User: How can a binder grip a surface where exposed nonpolar side chains lie among many positively charged arginines? That is the problem at this site on cytosol aminopeptidase from Myxococcota.

Target sequence: MELRFVAPDLRALDGLRSEALALPFFQDERPLRGAAGLVDWRLCGRLSRLLVRGRMRGALGERVLIPARPRLAFEKLFLFGLGPRAAFDETAFVASVDDVLDTLEKMRARTAVIALPGRSLELVGPERALELFLSAARDRHEHDELTLIEPLDAQRSMIPVLERARRKARALEGGA

Starting minibinder, 63 residues: NEEFEKEFEKGYEKPYQMLIKIFEEIKKEFPDADPEVIEELYDAVGEAEFEEKKDEFEEEYLQ

Predicted complex (target, then binder):
């Protein structure tokens, strides 16, 4: 599985050829922030309208599937509820990542662009978020490519973590 | 960075508040309409109003 990064920028997202876009959000996140806010902008407020009429709430475990075309280059847009911000911790982070990856596997999405839970609000630092993500994704092989939405400074700090994890994985394969 | 987050939130707050107001106005104008009709009307009007004001929001949101 290839892991890449993309800036939280609509033009950068338009250049991707991934099947799915997965965006977590908090129950108390009104308006939507980060990548979810940018995507909602492109969708002319469609996500916000779902929030206003109560069809999407951000409850823990909530999953919403929306057709992304024609305004986005993705086929499918998934929204994942995280519950209230106050209850968020690393356990909730990992559970949400597992839920996202499980959902993408069930939908047979071989390529996806993902925003990591709580990252747009800086509730988890970039290096730690990547460590937790890589641990959750370790034994998953249903995806050809996953792309993480992160600002350039976070990408720079994440690259050494990714390289270290790749070296460790190669050493374990050689020792097995 | 709390200051940066507050500025970003304010940038998208105006479109969000517009969508709340549109929903409230539709419910007031058509109080006896079926909920499904209200939702279809809200989707159509909300999208059209957002599209019409997109350039104005873009200058405020993406600065």
């Amino acid at each position: 599985m290839e892991l890449r990064f993309v800036a939280p920028d609509l033009r950068a997202l338009d250049g991707l050829r991934s099947e799915a876009l997965a965006l977590p959000f908090f129950q108390d996140e009104r308006p939507l922030r980060g990548a979810a806010g940018l995507v909602d902008w492109r969708l002319c407020g469609r996500l916000s309208r779902l929030l206003v009429r109560g069809r999407m709430r951000g409850a823990l475990g909530e999953r919403v599937l929306i057709p992304a075309r024609p305004r986005l280059a993705f086929e499918k847009l998934f929204l994942f509820g995280l519950g209230p911000r106050a209850a968020f911790d690393e356990t909730a982070f990992v559970a949400s990542v597992d839920d996202v990856l499980d959902t993408l596997e069930k939908m047979r999405a071989r390529t996806a662009v993902i925003a990591l839970p709580g990252r747009s609000l800086e509730l988890v630092g970039p290096e730690r978020a990547l460590e937790l993500f890589l641990s959750a994704a370790r034994d998953r092989h249903e995806h050809d490519e996953l792309t993480l939405i992160e600002p350039l400074d976070a990408q720079r700090s994440m690259i050494p973590v990714l390289e270290r994890a790749r070296r460790k994985a190669r050493a374990l394969e050689g020792g097995a | 960075n709390e200051e940066f987050e507050k500025e970003f939130e304010k940038g998208y707050e105006k479109p969000y508040q517009m969508l709340i107001k549109i929903f409230e106005e539709i419910k007031k104008e058509f109080p006896d309409a079926d909920p499904e009709v209200i939702e279809e009307l809200y989707d159509a009007v909300g999208e059209a109003e957002f599209e019409e004001k997109k350039d104005e929001f873009e200058e405020e949101y993406l600065q």

Reply: It needs to cover the nonpolar groups while accommodating the charges. The starting binder lays two helices across target Pro31, Trp41 and Val52, with acidic residues facing target Arg49, Arg53, Arg55 and Arg71. All structures and binding effects here are computed rather than measured. Each candidate is a mutant of the template, the best binder so far, and is compared with it.

User: Does phenylalanine 50 to leucine hurt or help binding?

Reply: It is predicted to hurt badly. Phe50, on binder helix 2, rests against target Trp41, Cys44 and Gly45. With leucine, no reliable bound arrangement emerges, which suggests that the smaller side chain cannot replace the ring's broad face.

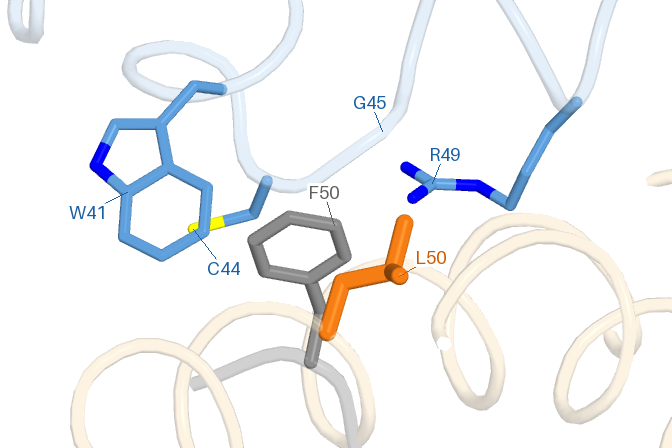
Phenylalanine 50 to leucine, overlaid on the template's pose, with the old side chain gray, the new one orange, and target Trp41, Cys44, Gly45 and Arg49 blue. These views use one predicted model apiece and draw its polar contacts as dashes; some don't hold up in repeat predictions, and the text doesn't count them.

User: Is binding gained or reduced with tyrosine 42 to valine?

Reply: Greatly reduced, by prediction. Tyr42, on binder helix 2, lies against target Arg49 and Val52, and the valine candidate cannot be placed with confidence. Valine may be too short to reach them, and it also suits helices less well.

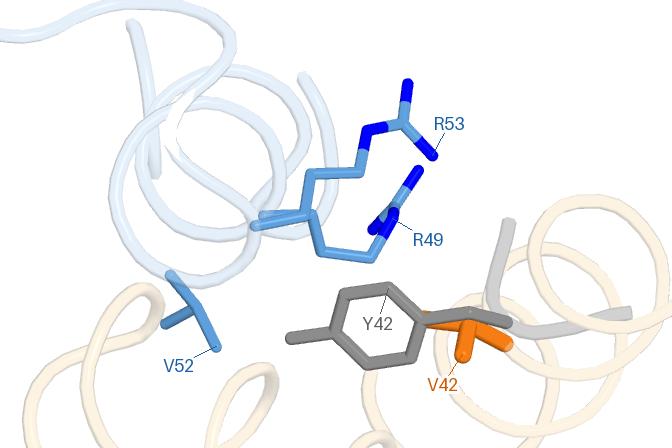
Tyrosine 42 to valine, overlaid on the template's pose beside target Arg49, Val52 and Arg53.

User: Rate leucine 19 to aspartate as positive, negative or null for affinity.

Reply: Strongly negative, as modelled. Leu19, on binder helix 1, covers target Gly45 and Arg49, whereas aspartate leaves the binder's position uncertain. Burying a carboxylate probably costs more than the nearby arginine can repay.

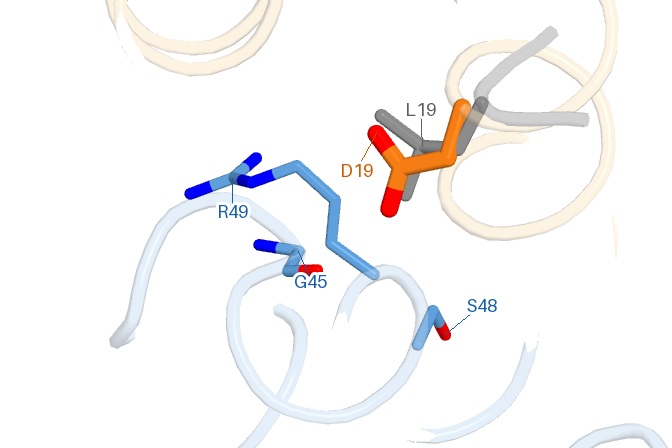
Leucine 19 to aspartate, with target Gly45, Ser48 and Arg49.

User: Does glutamate 39 to methionine make the binder stick better?

Reply: No, predicted binding is far worse. Glu39, on binder helix 2, contacts target Arg53 and forms a salt bridge with target Arg55. Neutral methionine cannot supply that charge pair, which may explain why no convincing complex appears. The starting design remains the template.

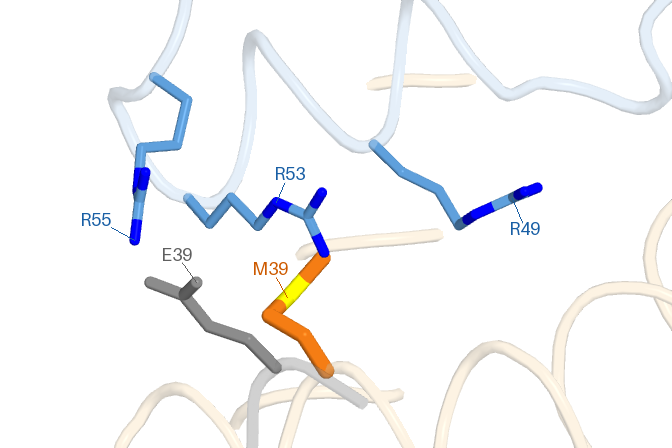
Glutamate 39 to methionine, overlaid on the template's pose beside target Arg49, Arg53 and Arg55.

User: Does glutamate 9 to tryptophan hurt or help?

Reply: It helps predicted binding, and this candidate becomes the template. On binder helix 1, Glu9 touches only target Arg33, while tryptophan also reaches target Gly34, Gly37 and Leu38. Glycines leave backbone exposed, plausibly a good seat for a flat ring. Among other shifts, binder Tyr12 gains a hydrogen bond to target Ser48, and binder Tyr16 loses contact with target Val52.

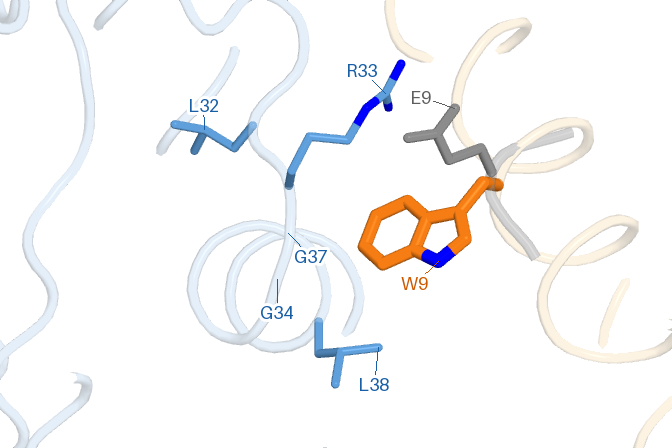
Glutamate 9 to tryptophan, with the old binder overlaid on the new pose beside target Arg33, Gly34, Gly37 and Leu38.

User: Is binding gained or reduced with proline 35 to glutamine?

Reply: Neither; it is predicted to stay about the same. This position on binder helix 2 makes no lasting target contact with either residue, so the interface probably has little to respond to. Proline stays.

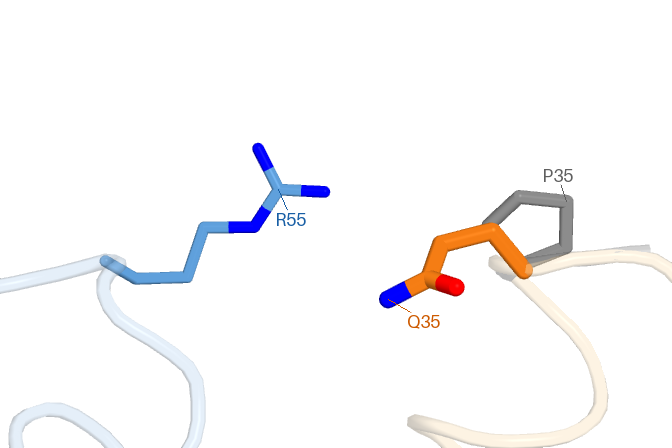
Proline 35 to glutamine, with target Arg55.

User: How does proline 15 to leucine rate for affinity?

Reply: Positive, by prediction, so it joins Trp9 in the template. Pro15, on binder helix 1, only grazes target Trp41, whereas leucine settles against it. Binder Tyr16 also regains target Val52. The benefit may come from added nonpolar burial, from restoring a backbone hydrogen-bond donor to the helix, or both.

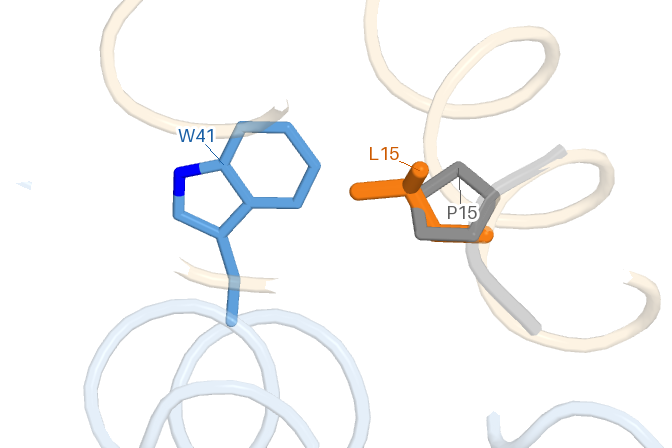
Proline 15 to leucine, with target Trp41.

User: Does phenylalanine 50 to proline improve the binder's grip?

Reply: No, modelled binding is much worse. Proline keeps target Cys44 but gives up target Trp41 and Gly45, and new salt bridges from binder Glu47 do not compensate. As with leucine here, losing the ring is a likely cause, and proline may also distort the helix.

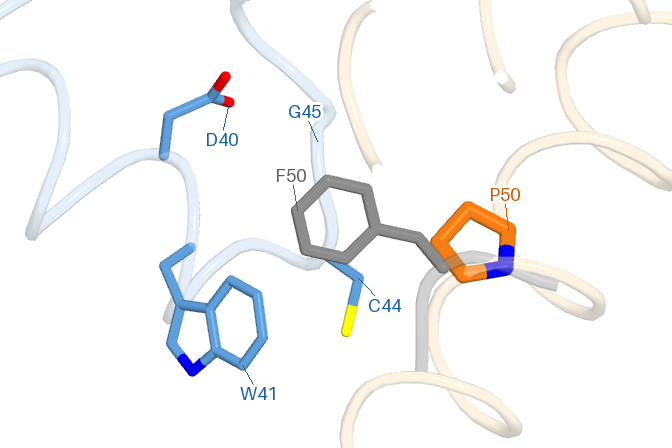
Phenylalanine 50 to proline, with target Asp40, Trp41, Cys44 and Gly45.

User: Say whether leucine 19 to phenylalanine hurts or helps.

Reply: It hurts predicted binding severely. The ring keeps leucine's contacts and adds target Ser48, while binder Tyr42 shifts from target Val52 to target Arg53. Those contacts alone hardly explain so large a loss. Taken with the aspartate result, it suggests that this spot needs leucine's shape as well as its nonpolar character.

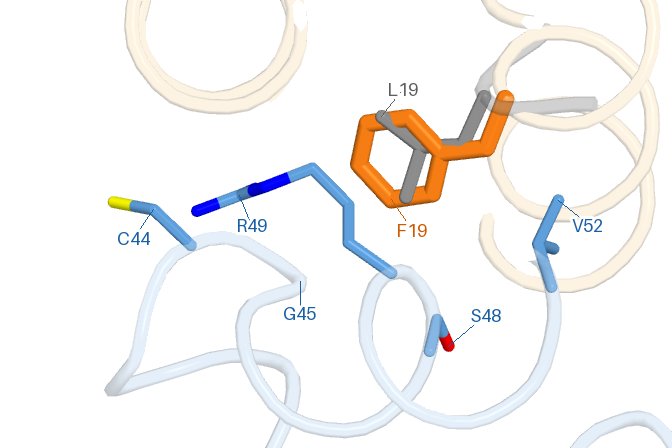
Leucine 19 to phenylalanine, with target Gly45, Ser48, Arg49 and Val52.

User: Is binding gained or reduced with glutamate 51 to alanine?

Reply: Neither; computed binding is about level. Glu51, on binder helix 2, touches target Cys44 and pairs with target Arg71. Alanine merely brushes the cysteine and loses the salt bridge. That bridge may be dispensable because binder Glu47 pairs with the same arginine. The template keeps glutamate.

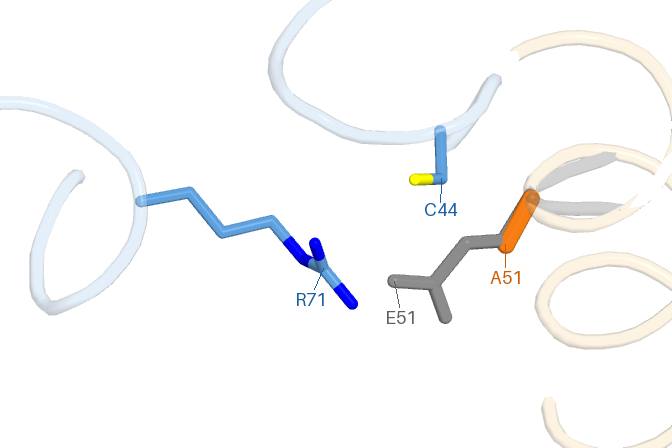
Glutamate 51 to alanine, with target Cys44 and Arg71.

User: Is glutamate 13 to leucine positive, negative or null for affinity?

Reply: Null, most likely, according to the prediction. On binder helix 1, either side chain leans on target Pro31. Leucine finds no additional partner, so its greasier surface apparently adds little, and it is not carried forward.

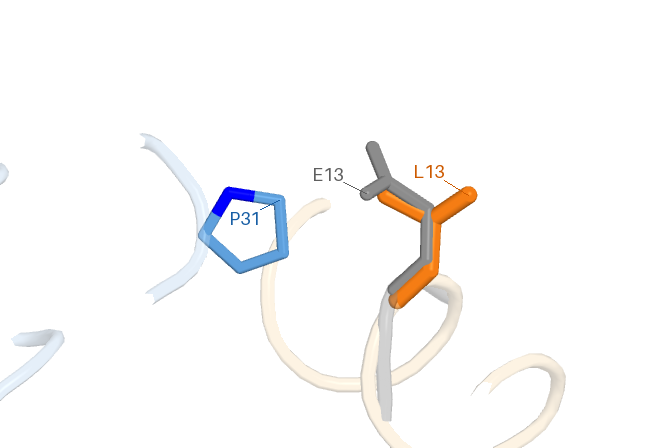
Glutamate 13 to leucine, with target Pro31.

User: Does phenylalanine 8 to aspartate make the binder stick better?

Reply: No, binding is expected to weaken. Phe8, on binder helix 1, covers target Leu38 and Trp41, while aspartate makes no persistent contact. Binder Phe4 picks up both target residues, but apparently cannot fully replace the original ring on this nonpolar patch.

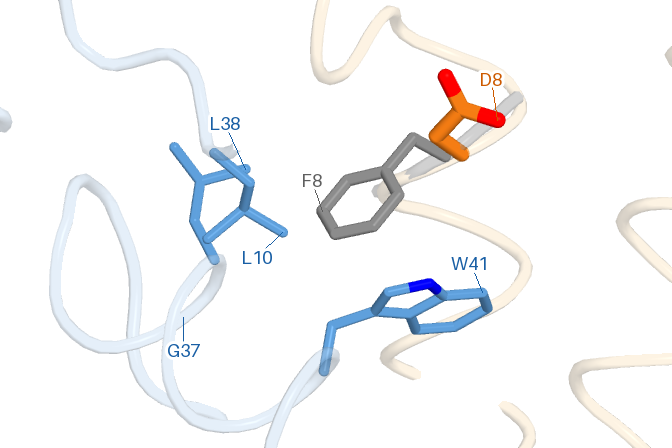
Phenylalanine 8 to aspartate, with target Leu10, Gly37, Leu38 and Trp41.

User: Does tyrosine 42 to arginine hurt or help?

Reply: It hurts, as modelled. Arginine only skims target Arg49 and loses tyrosine's contact with target Val52. Together with the valine result, this points to a need for the ring's packing. A positive charge may also be unwelcome among the target's arginines.

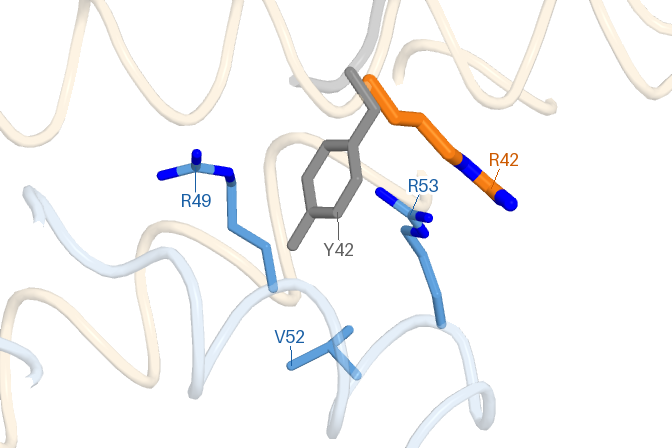
Tyrosine 42 to arginine, with target Arg49, Val52 and Arg53.

User: Is binding gained or reduced with glycine 46 to glutamine?

Reply: Sharply reduced, in the prediction. Gly46, on binder helix 2, has only faint contact with target Cys44 and Arg49. Glutamine presses against that arginine and hydrogen-bonds to target Arg53, but binder Tyr42 loses both its partners and binder Leu19 loses target Gly45. Glycine probably leaves the room that these neighbors need to pack.

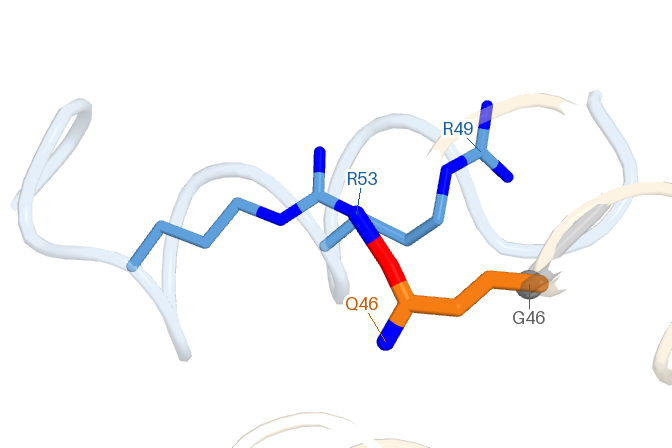
Glycine 46 to glutamine, with target Arg49 and Arg53.

User: Rate phenylalanine 4 to tryptophan for affinity.

Reply: Most likely null, as computed. Neither ring keeps a stable target contact from this position on binder helix 1, so the extra area seems to go unused. Phenylalanine stays.

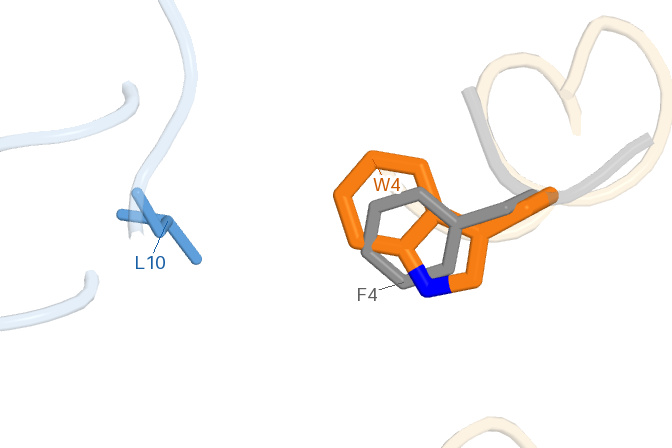
Phenylalanine 4 to tryptophan, with target Leu10.

User: Does lysine 54 to arginine make the binder hold more tightly?

Reply: No, predicted binding stays roughly where it is. Lys54, on binder helix 2, contacts target Trp41 and Cys44, close to the like charge of target Arg42. Arginine adds a hydrogen bond to that residue's backbone, but loses the cysteine and also approaches target Arg71. These effects may cancel, and the template keeps lysine.

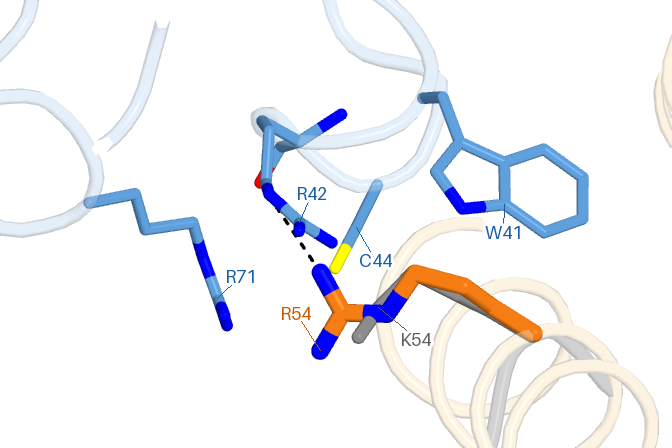
Lysine 54 to arginine, with target Trp41, Arg42, Cys44 and Arg71.

User: Which design comes out best overall?

Reply: The one carrying glutamate 9 to tryptophan and proline 15 to leucine. It is predicted to bind far better than the start, with a confidently modelled interface.

Final sequence: NEEFEKEFWKGYEKLYQMLIKIFEEIKKEFPDADPEVIEELYDAVGEAEFEEKKDEFEEEYLQ

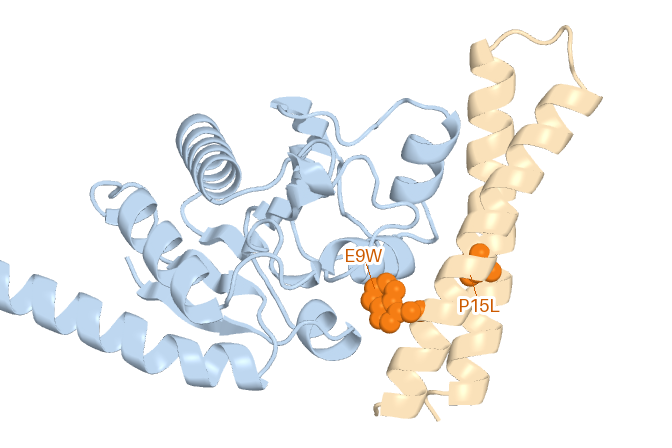
The whole final complex, with the target pale blue, the binder pale orange, and binder Trp9 and Leu15 as orange spheres.

User: What does this target want from a binder?

Reply: The predictions favor broad nonpolar coverage around target Leu38 and Trp41, supplied by aromatic rings at binder positions 8, 9 and 50 and leucine at 15. Binder Tyr12 and Tyr16 extend the interface over target Pro31, although no mutation tests them.

Around target Gly45, Arg49 and Val52, fit appears to matter most, and the favored binder residues are leucine at 19, tyrosine at 42 and glycine at 46. Acidic side chains meet the surrounding arginines: binder Glu39 looks important, Glu51 looks dispensable, and Asp43 and Glu47 form salt bridges whose value is untested. The mutations tried at binder positions 4, 13, 35 and 54 make little difference.

The predictions argue against removing the binder's rings at 8, 42 or 50, putting charge at 8, 19 or 42, giving up the acid at 39, or adding bulk at 19 or 46, even when the larger side chain makes new contacts of its own.